The target is RNA 2',3'-cyclic phosphodiesterase from *Microbulbifer thermotolerans*, possibly only one domain of it. The site poses a mixed chemical problem. Greasy residues (Leu70, Leu73, Leu128, Leu130 and the ring of Pro72) lie among charged ones: Lys69 and Arg75 are positive, while Asp9, Asp68, Glu76 and Asp131 are negative. A binder has to cover the grease without stranding a charge or wasting a polar group.

The binder is a nanobody, numbered sequentially along the chain shown. Its framework and all three of its binding loops (CDRs) reach the target. Nothing here was measured: the structures are models, and each verdict on binding rests on a score predicted for the interface.

Target sequence: MQKKPKELDKGISRLFIGVRPDQDTQQRLDELVEQCRQQLGTKKCKQVRWTKPENRHLTLAFLGATPDKLIPLIREQLTQIGSYLPACCGQINSIASFPHPHSPGLAAELANNPDLQRMHETCRQLMLSLDMKPESAAFRPHFTLARSRNGFAELSPQVLNITVSLGNITLYKSHTSQAGSRYSSLFAIELEGSR

Starting nanobody, the first parent sequence: QVQLVESGGGVVQTGDSLMLSCTVSGHTSNIIYMGWFRQTPRKQREFVAAIDVDDGTTIYGNSVKGRFTVSRDNAKNMVYLRMNSLKPEDTAVYFCAVLELTGETYDLDNYKFYWGQGTQVTVSS

Predicted complex (target, then binder):
């Protein structure tokens, strides 16, 4: 008789599906962060919590509190998605407070496009296929770069045109502590390139 | 070695009902879900339905919810799929599947799927 692992029936994880930035994207995000740091000045930067590069991600779908028993089913569905969903490119068109002008978050926001919308909608359909409830808010693809209690009013508006590759779908687990949020990858799928 | 044998497939008309069965045999110690997947002409394997072995909770894919019912007979180690109001879009090879926890921890690497050979369901218009 095999031992039953602890807390199987009570195991719950906070999950989301997103895109992990590749090396080129991380380099472009690092450059944007450095530009922002120069505009903010030394005093303000000491009050900013900069998102660690390993925590940067583009959220496709928020699953929330999810029973651990569902994770293998989610993995199977993501594996199927990877067999047909192509990689795409996105375009960072701004860096500003997000989601609103006085919000404490700073994000590089991407233009929405049909391929990125399809990635998002595919993840919503995965959630529906497992009787989960997707969020109703409009999809605004972005990479969160920092947070500050007092916001980012010091930053000048900037129009950007930076192409980034979006070539994976990753299942993330959120870990929240007094030191902040940390995200670990439970499973990742590399998407097939389109020509 | 776990073996899964499906039965009940066939050719039916739009609007008909059909019941699939799956016999689960072999030595397993900790089955989490029993259920069904299908592979369509596009060749993507799609989740259809599953039943939680411990509490009987059922999960349905949105394309079959309200039309299909998954159930099990614990004493006979069988799982069933009753398919009502069948549509041509339901045409597929249907696979019985069982999810087992194979290790002492709930790490994702300790979950293993077992698959049957599949049974063809064809729905004519």
């Amino acid at each position: 008789m095999q031992k039953k692992p602890k807390e199987l029936d009570k195991g719950i994880s906070r999950l989301f599906i997103g895109v992990r930035p590749d090396q080129d994207t991380q380099q472009r995000l690092d450059e944007l962060v450095e530009q922002c740091r120069q505009q903010l000045g030394t005093k303000k930067c000491k009050q900013v919590r900069w998102t660690k590069p390993e925590n940067r991600h583009l959220t496709l779908a928020f699953l929330g509190a999810t029973p651990d028993k569902l994770i293998p089913l989610i993995r199977e569905q993501l594996t199927q998605i990877g067999s047909y969903l192509p990689a795409c490119c996105g375009q960072i068109n701004s860096i500003a407070s997000f989601p609103h002008p006085h919000s404490p978050g700073l994000a590089a926001e991407l233009a929405n496009n049909p391929d990125l919308q399809r990635m998002h909608e595919t993840c919503r359909q995965l959630m529906l296929s497992l009787d989960m409830k997707p969020e109703s808010a409009a999809f605004r693809p972005h990479f969160t770069l920092a947070r500050s209690r007092n916001g980012f009013a010091e930053l000048s508006p900037q129009v950007l045109n930076i192409t980034v590759s979006l070539g994976n779908i990753t299942l993330y687990k959120s870990h929240t502590s007094q030191a902040g949020s940390r995200y670990s990858s439970l499973f990742a799928i590399e998407l097939e390139g389109s020509r | 070695q776990v073996q899964l044998v499906e039965s009940g497939g066939g050719v039916v008309q739009t609007g008909d009902s059909l019941m699939l069965s799956c016999t689960v045999s072999g030595h397993t110690s900790n089955i989490i879900y029993m259920g069904w997947f299908r592979q369509t002409p596009r060749k993507q394997r799609e989740f259809v339905a599953a039943i939680d072995v411990d509490d009987g909770t059922t999960i349905y894919g949105n394309s079959v919810k309200g039309r299909f019912t998954v159930s099990r007979d614990n004493a006979k180690n069988m799982v069933y799929l009753r398919m009502n109001s069948l549509k041509p879009e339901d045409t597929a090879v249907y696979f019985c599947a069982v999810l087992e926890l194979t290790g002492e921890t709930y790490d994702l690497d300790n979950y293993k799927f077992y698959w049957g050979q599949g049974t063809q369901v064809t729905v004519s218009s």

## Trial 1: Ile59 to Leu, Leu108 to Ile

In CDR2, the binder's Ile59 lay against target Leu130. In CDR3, Leu108 covered Ile71, Pro72, Arg75 and Phe187. With both mutations, the nanobody was a better predicted binder, and both were carried forward. Leu59 kept Leu130 and added Asp131, while Ile108 kept only Arg75. The benefit may therefore owe more to position 59, though the pair was never separated.

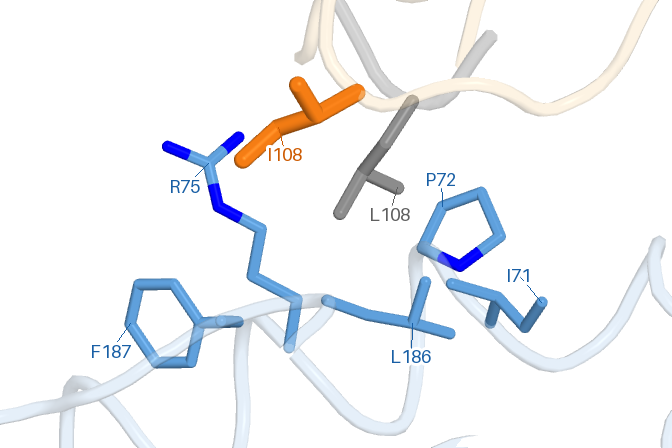
Leu108 to Ile, with the old side chain in gray, the new one in orange and target residues Ile71, Pro72, Arg75, Leu186 and Phe187 in blue. Only one of the repeated predictions is pictured each time, with dashes for its possible hydrogen bonds; only those that persist from model to model count as bonds in the text.

## Trial 2: Leu59 to Asn, Tyr111 to Leu

Leu59 now touched Leu130 and Asp131, and Tyr111 in CDR3 rested on Pro72. This pair was predicted to be strongly deleterious, so the parent sequence stayed. The modelled pose shifted. Asn59 met Leu73 and Leu130, and Leu111 still reached Pro72. A likely factor is that asparagine put a polar group against leucines with no hydrogen bond to repay it, but Leu111 may share the blame.

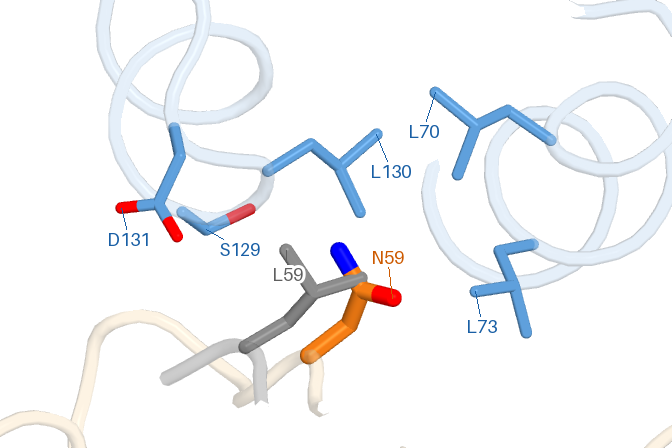
Leu59 to Asn, shown with target residues Leu70, Leu73, Ser129, Leu130 and Asp131.

## Trial 3: Tyr111 to Phe

This mutation removed only the hydroxyl of Tyr111, whose ring sat on Pro72. It was predicted to be neutral, and the parent sequence was kept. Phe111 held the same proline. In this pose the hydroxyl had no recorded partner, which probably explains why losing it cost so little.

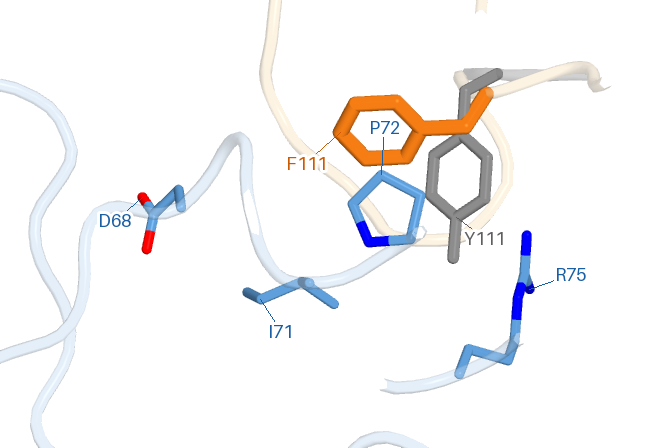
Tyr111 to Phe, shown with target residues Asp68, Ile71, Pro72 and Arg75.

## Trial 4: Ile32 to Leu, Glu104 to Asp

Ile32 in CDR1 only grazed Lys69, and Glu104 in CDR3 had no steady contact with the target. Even so, the double mutant was a far poorer predicted binder and was dropped. The model could not place it reliably, so there are no new contacts to interpret. The old ones don't explain the size of the drop either.

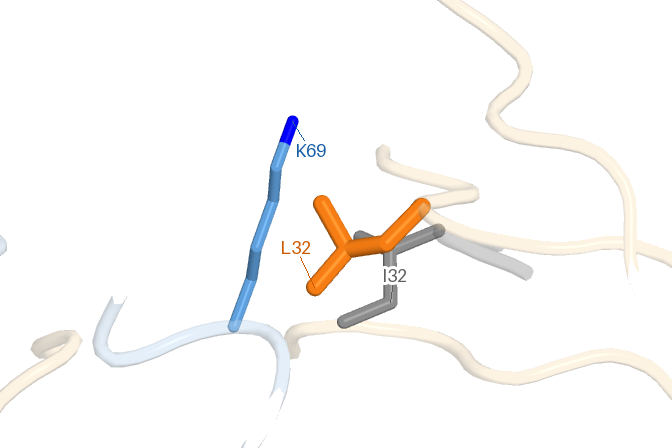
Ile32 to Leu, shown with target residue Lys69.

## Trial 5: Leu59 to Ile, Tyr106 to Asp

Leu59 touched Leu130 and Asp131, while Tyr106 in CDR3 lay over Asp68 and Lys69. Together the changes were predicted to be strongly deleterious, and the parent sequence stood. Ile59 kept Leu130 but lost Asp131, and Asp106 had only faint contact with Asp68 and Lys173. Swapping a broad ring for a negative charge near Asp68 probably hurt, although Ile59 could have contributed.

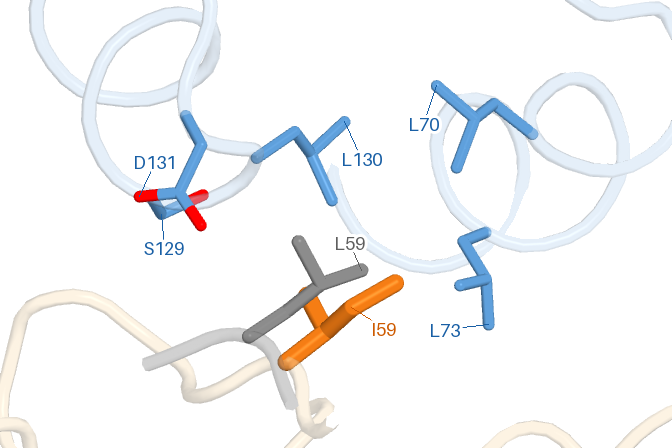
Leu59 to Ile, shown with target residues Leu70, Leu73, Ser129, Leu130 and Asp131.

## Trial 6: Tyr106 to Gln, Ile108 to Gly

Tyr106 covered Asp68 and Lys69, and Ile108 touched Arg75. The pair gave a poorer predicted binder, and neither mutation was kept. Gln106 gained hydrogen bonds to Ser13, Asp68 and Lys173, and the backbone of Gly108 bonded to Arg75. Those bonds apparently did not make up for the lost side-chain surface, though the trial can't say which position mattered more.

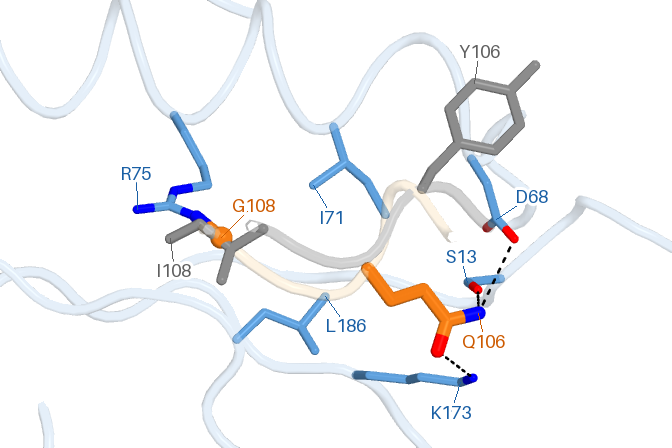
Tyr106 to Gln and Ile108 to Gly, with the old binder laid onto the new pose and target residues Ser13, Asp68, Ile71, Arg75, Lys173 and Leu186 drawn.

## Trial 7: Leu59 to Ile, Phe113 to Leu

Here Leu59, on Leu130 and Asp131, was changed along with Phe113 in CDR3, which touched Leu73 and Glu76. The prediction fell far below the parent sequence, which was retained. Ile59 kept only Leu130, and Leu113 only Glu76. Nearby, the binder's Trp115 also came away from Glu76. Less hydrophobic coverage is a plausible cause, with the two mutations still entangled.

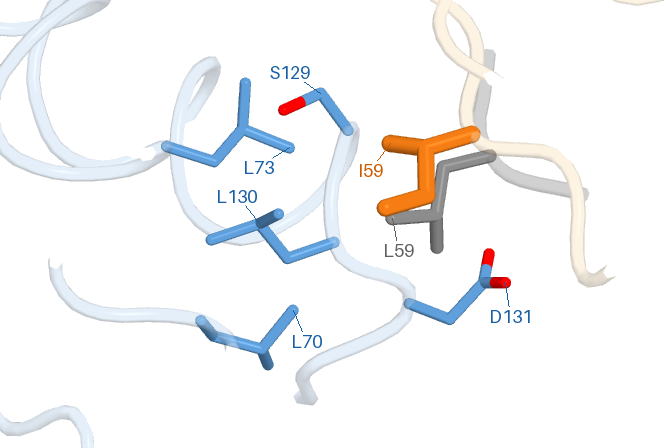
Leu59 to Ile, again with target residues Leu70, Leu73, Ser129, Leu130 and Asp131.

## Trial 8: Ile32 to Met, Tyr33 to Phe

In CDR1, Ile32 grazed Lys69 and its neighbor Tyr33 lay on Leu73. Changing both was predicted to be neutral, and the parent sequence remained. Met32 settled against Lys69, while Phe33 covered Leu70 and Leu73. Keeping an aromatic ring over the leucines probably preserved most of what Tyr33 had offered.

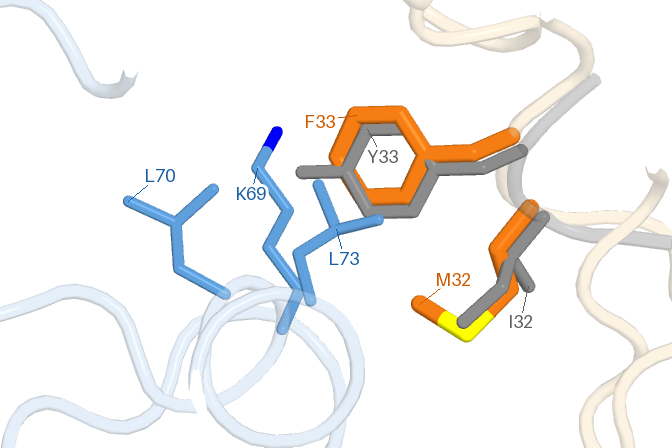
Tyr33 to Phe and Ile32 to Met, shown with target residues Lys69, Leu70 and Leu73.

## Trial 9: Leu99 to Lys

Leu99 in CDR3 sat on Pro72. Replacing it with lysine, the only change here, was predicted to be strongly deleterious, so leucine stayed. No reliable pose emerged, which leaves the lysine's surroundings unknown. The likely problem is a positive charge placed where a greasy side chain had met a proline.

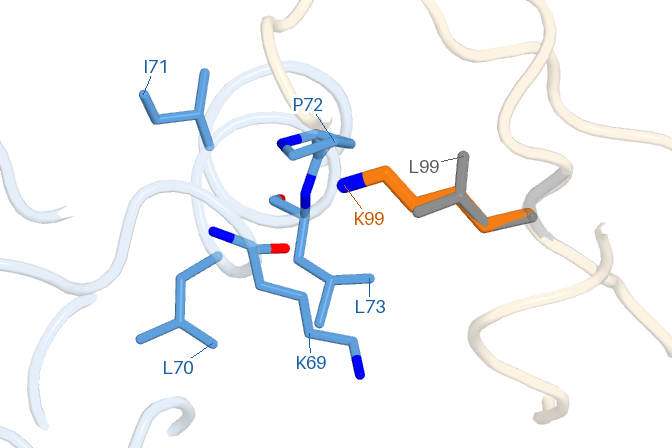
Leu99 to Lys, with the variant laid onto the earlier design's pose and target residues Lys69, Leu70, Ile71, Pro72 and Leu73 drawn.

## Trial 10: Leu99 to Ile, Phe113 to Tyr

Leu99 touched Pro72, and Phe113 touched Leu73 and Glu76. The combination was a poorer predicted binder and was not adopted. Yet Ile99 reached both Pro72 and Leu73, and the side chain of Tyr113 formed a hydrogen bond to the backbone of Pro72 while losing Leu73. The contacts look at least as rich as before, so they don't explain the result.

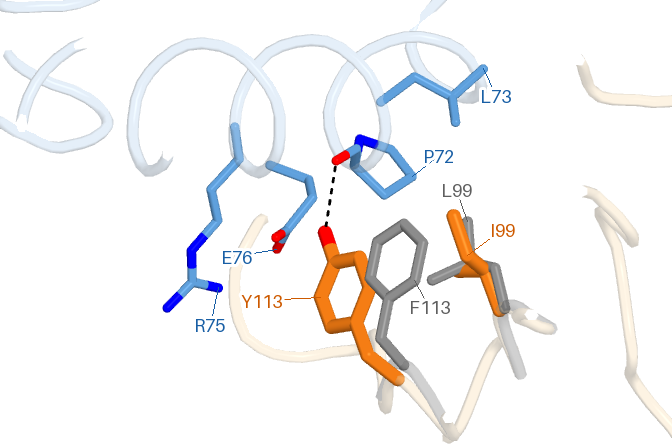
Phe113 to Tyr and Leu99 to Ile, shown with target residues Pro72, Leu73, Arg75 and Glu76.

## Trial 11: Leu59 to Ile, Glu104 to Asn

Leu59 held Leu130 and Asp131, while Glu104 still had no steady partner. This pair was predicted to be far worse than the parent sequence, which was kept. Neither new residue could be placed with confidence, so the contacts offer no explanation and the two effects can't be separated.

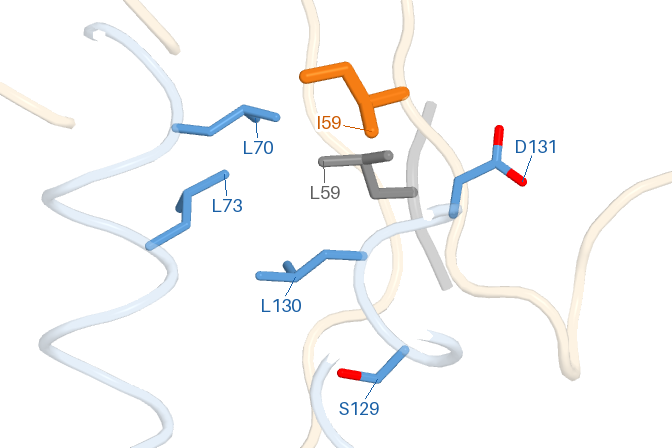
Leu59 to Ile, shown with target residues Leu70, Leu73, Ser129, Leu130 and Asp131.

## Trial 12: Leu59 to Phe, Ile108 to Tyr

Leu59 touched Leu130 and Asp131, and Ile108 touched Arg75. With an aromatic residue at each position, the nanobody was a better predicted binder, and both mutations entered the parent sequence. Phe59 spread across Leu70, Leu73, Leu130 and Asp131. Tyr108 stayed on Arg75 and added a backbone hydrogen bond to it. The wider greasy coverage by Phe59 is a reasonable explanation, but Tyr108 may have helped.

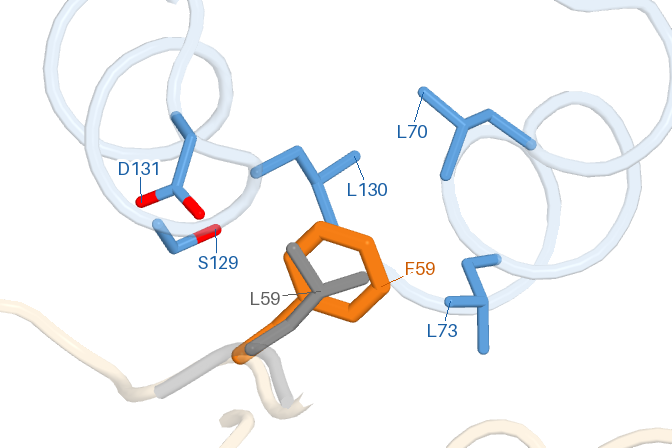
Leu59 to Phe, shown with target residues Leu70, Leu73, Ser129, Leu130 and Asp131.

## Trial 13: Leu99 to Phe

Leu99 still rested on Pro72 alone. Its change to phenylalanine, made by itself, was predicted to be beneficial and was carried forward. Phe99 covered Pro72, Leu73 and Glu76. Elsewhere, Tyr106 gained a hydrogen bond to Asp9 and Tyr111 gained one to Glu76. A larger hydrophobic ring probably suited the Pro72 and Leu73 surface better than leucine did.

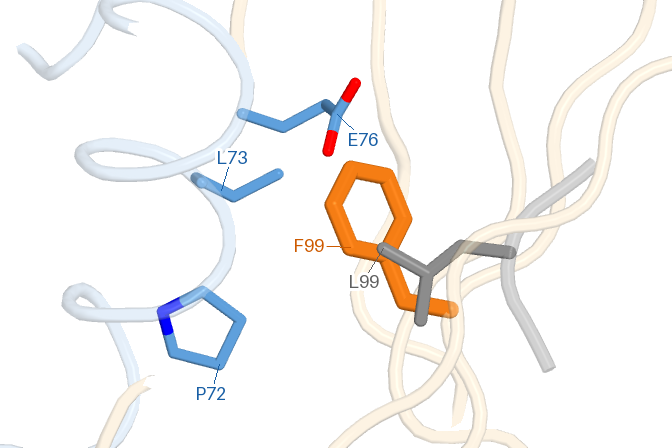
Leu99 to Phe, shown with target residues Pro72, Leu73 and Glu76.

## Trial 14: Tyr106 to Ile, Tyr111 to Trp

Tyr106 now lay among Leu8, Asp68, Lys69 and Pro72, with a hydrogen bond to Asp9. Tyr111 touched Pro72 and Arg75 and hydrogen-bonded to Arg75 and Glu76. Replacing both was predicted to be deleterious, and the parent sequence held. Ile106 and Trp111 kept much of the hydrophobic contact, and Trp111 added Ile71, but all of those hydrogen bonds were gone. Their loss is the likeliest cause, with no way to divide it between the positions.

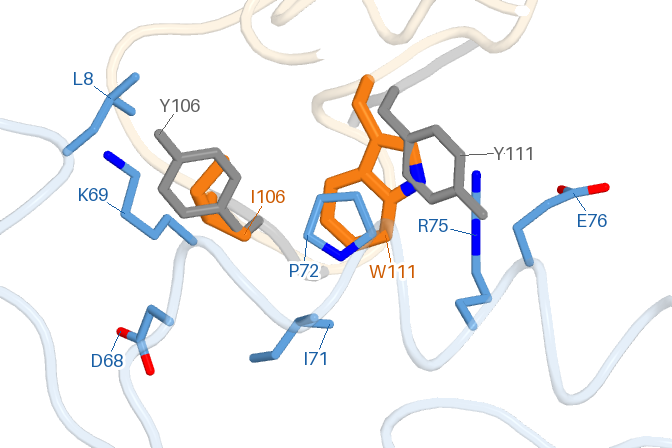
Tyr106 to Ile and Tyr111 to Trp, shown with target residues Leu8, Asp68, Lys69, Ile71, Pro72, Arg75 and Glu76.

## Trial 15: Ser29 to Thr, Tyr33 to His

Ser29 in CDR1 had no steady contact. Tyr33 touched Lys69 and Leu73, and its side chain hydrogen-bonded to the backbone of Lys69. The double mutant was a far poorer predicted binder and was rejected. Thr29 still made no steady contact, and His33 reached only Leu70. Histidine's smaller, more polar ring probably covered the leucines less well, though Thr29 can't be ruled out.

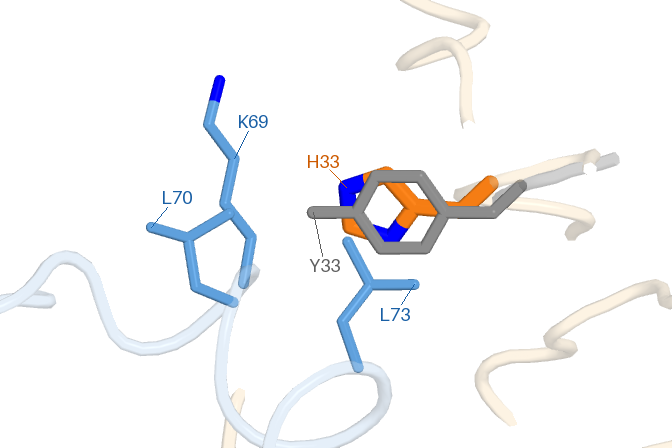
Tyr33 to His, shown with target residues Lys69, Leu70 and Leu73.

## The best design and what the site wants

The best design was the parent sequence set in trial 13. It differs from the start by Ile59 to Phe, Leu99 to Phe and Leu108 to Tyr, and is a far better predicted binder.

Final sequence: QVQLVESGGGVVQTGDSLMLSCTVSGHTSNIIYMGWFRQTPRKQREFVAAIDVDDGTTFYGNSVKGRFTVSRDNAKNMVYLRMNSLKPEDTAVYFCAVFELTGETYDYDNYKFYWGQGTQVTVSS

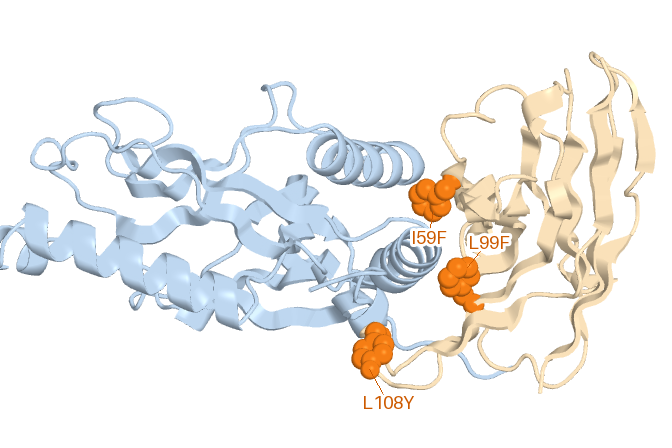
The whole final complex, with the target in pale blue, the binder in pale orange and the side chains that differ from the start as orange spheres.

The predictions favor broad, greasy side chains over the target's leucines and Pro72. Position 99 gives the cleanest lesson: phenylalanine beat leucine, and lysine failed badly, each tested alone. Phenylalanine also looks best at 59, where asparagine and isoleucine appeared only in poor pairs. An aromatic residue suits 33, where phenylalanine was tolerated but histidine came with a large loss. Phenylalanine is the safe choice at 113.

At the charged rim, tyrosine is favored at 106 and 111, where it can combine ring contact with hydrogen bonds. Phenylalanine matched it at 111 before those bonds appeared in the model. Tyrosine at 108 arrived alongside Phe59, so its own value is unproven. Asp52 and Asp54 pair with Lys69, and Lys65 with Asp131. Those three were never varied, but their charges are worth keeping.

The things to avoid are a positive charge at 99, a negative one at 106 near Asp68, and small or polar replacements where a ring covers the leucines. Position 104 calls for caution too: both of its mutations came in pairs that failed badly, for reasons the contacts don't show.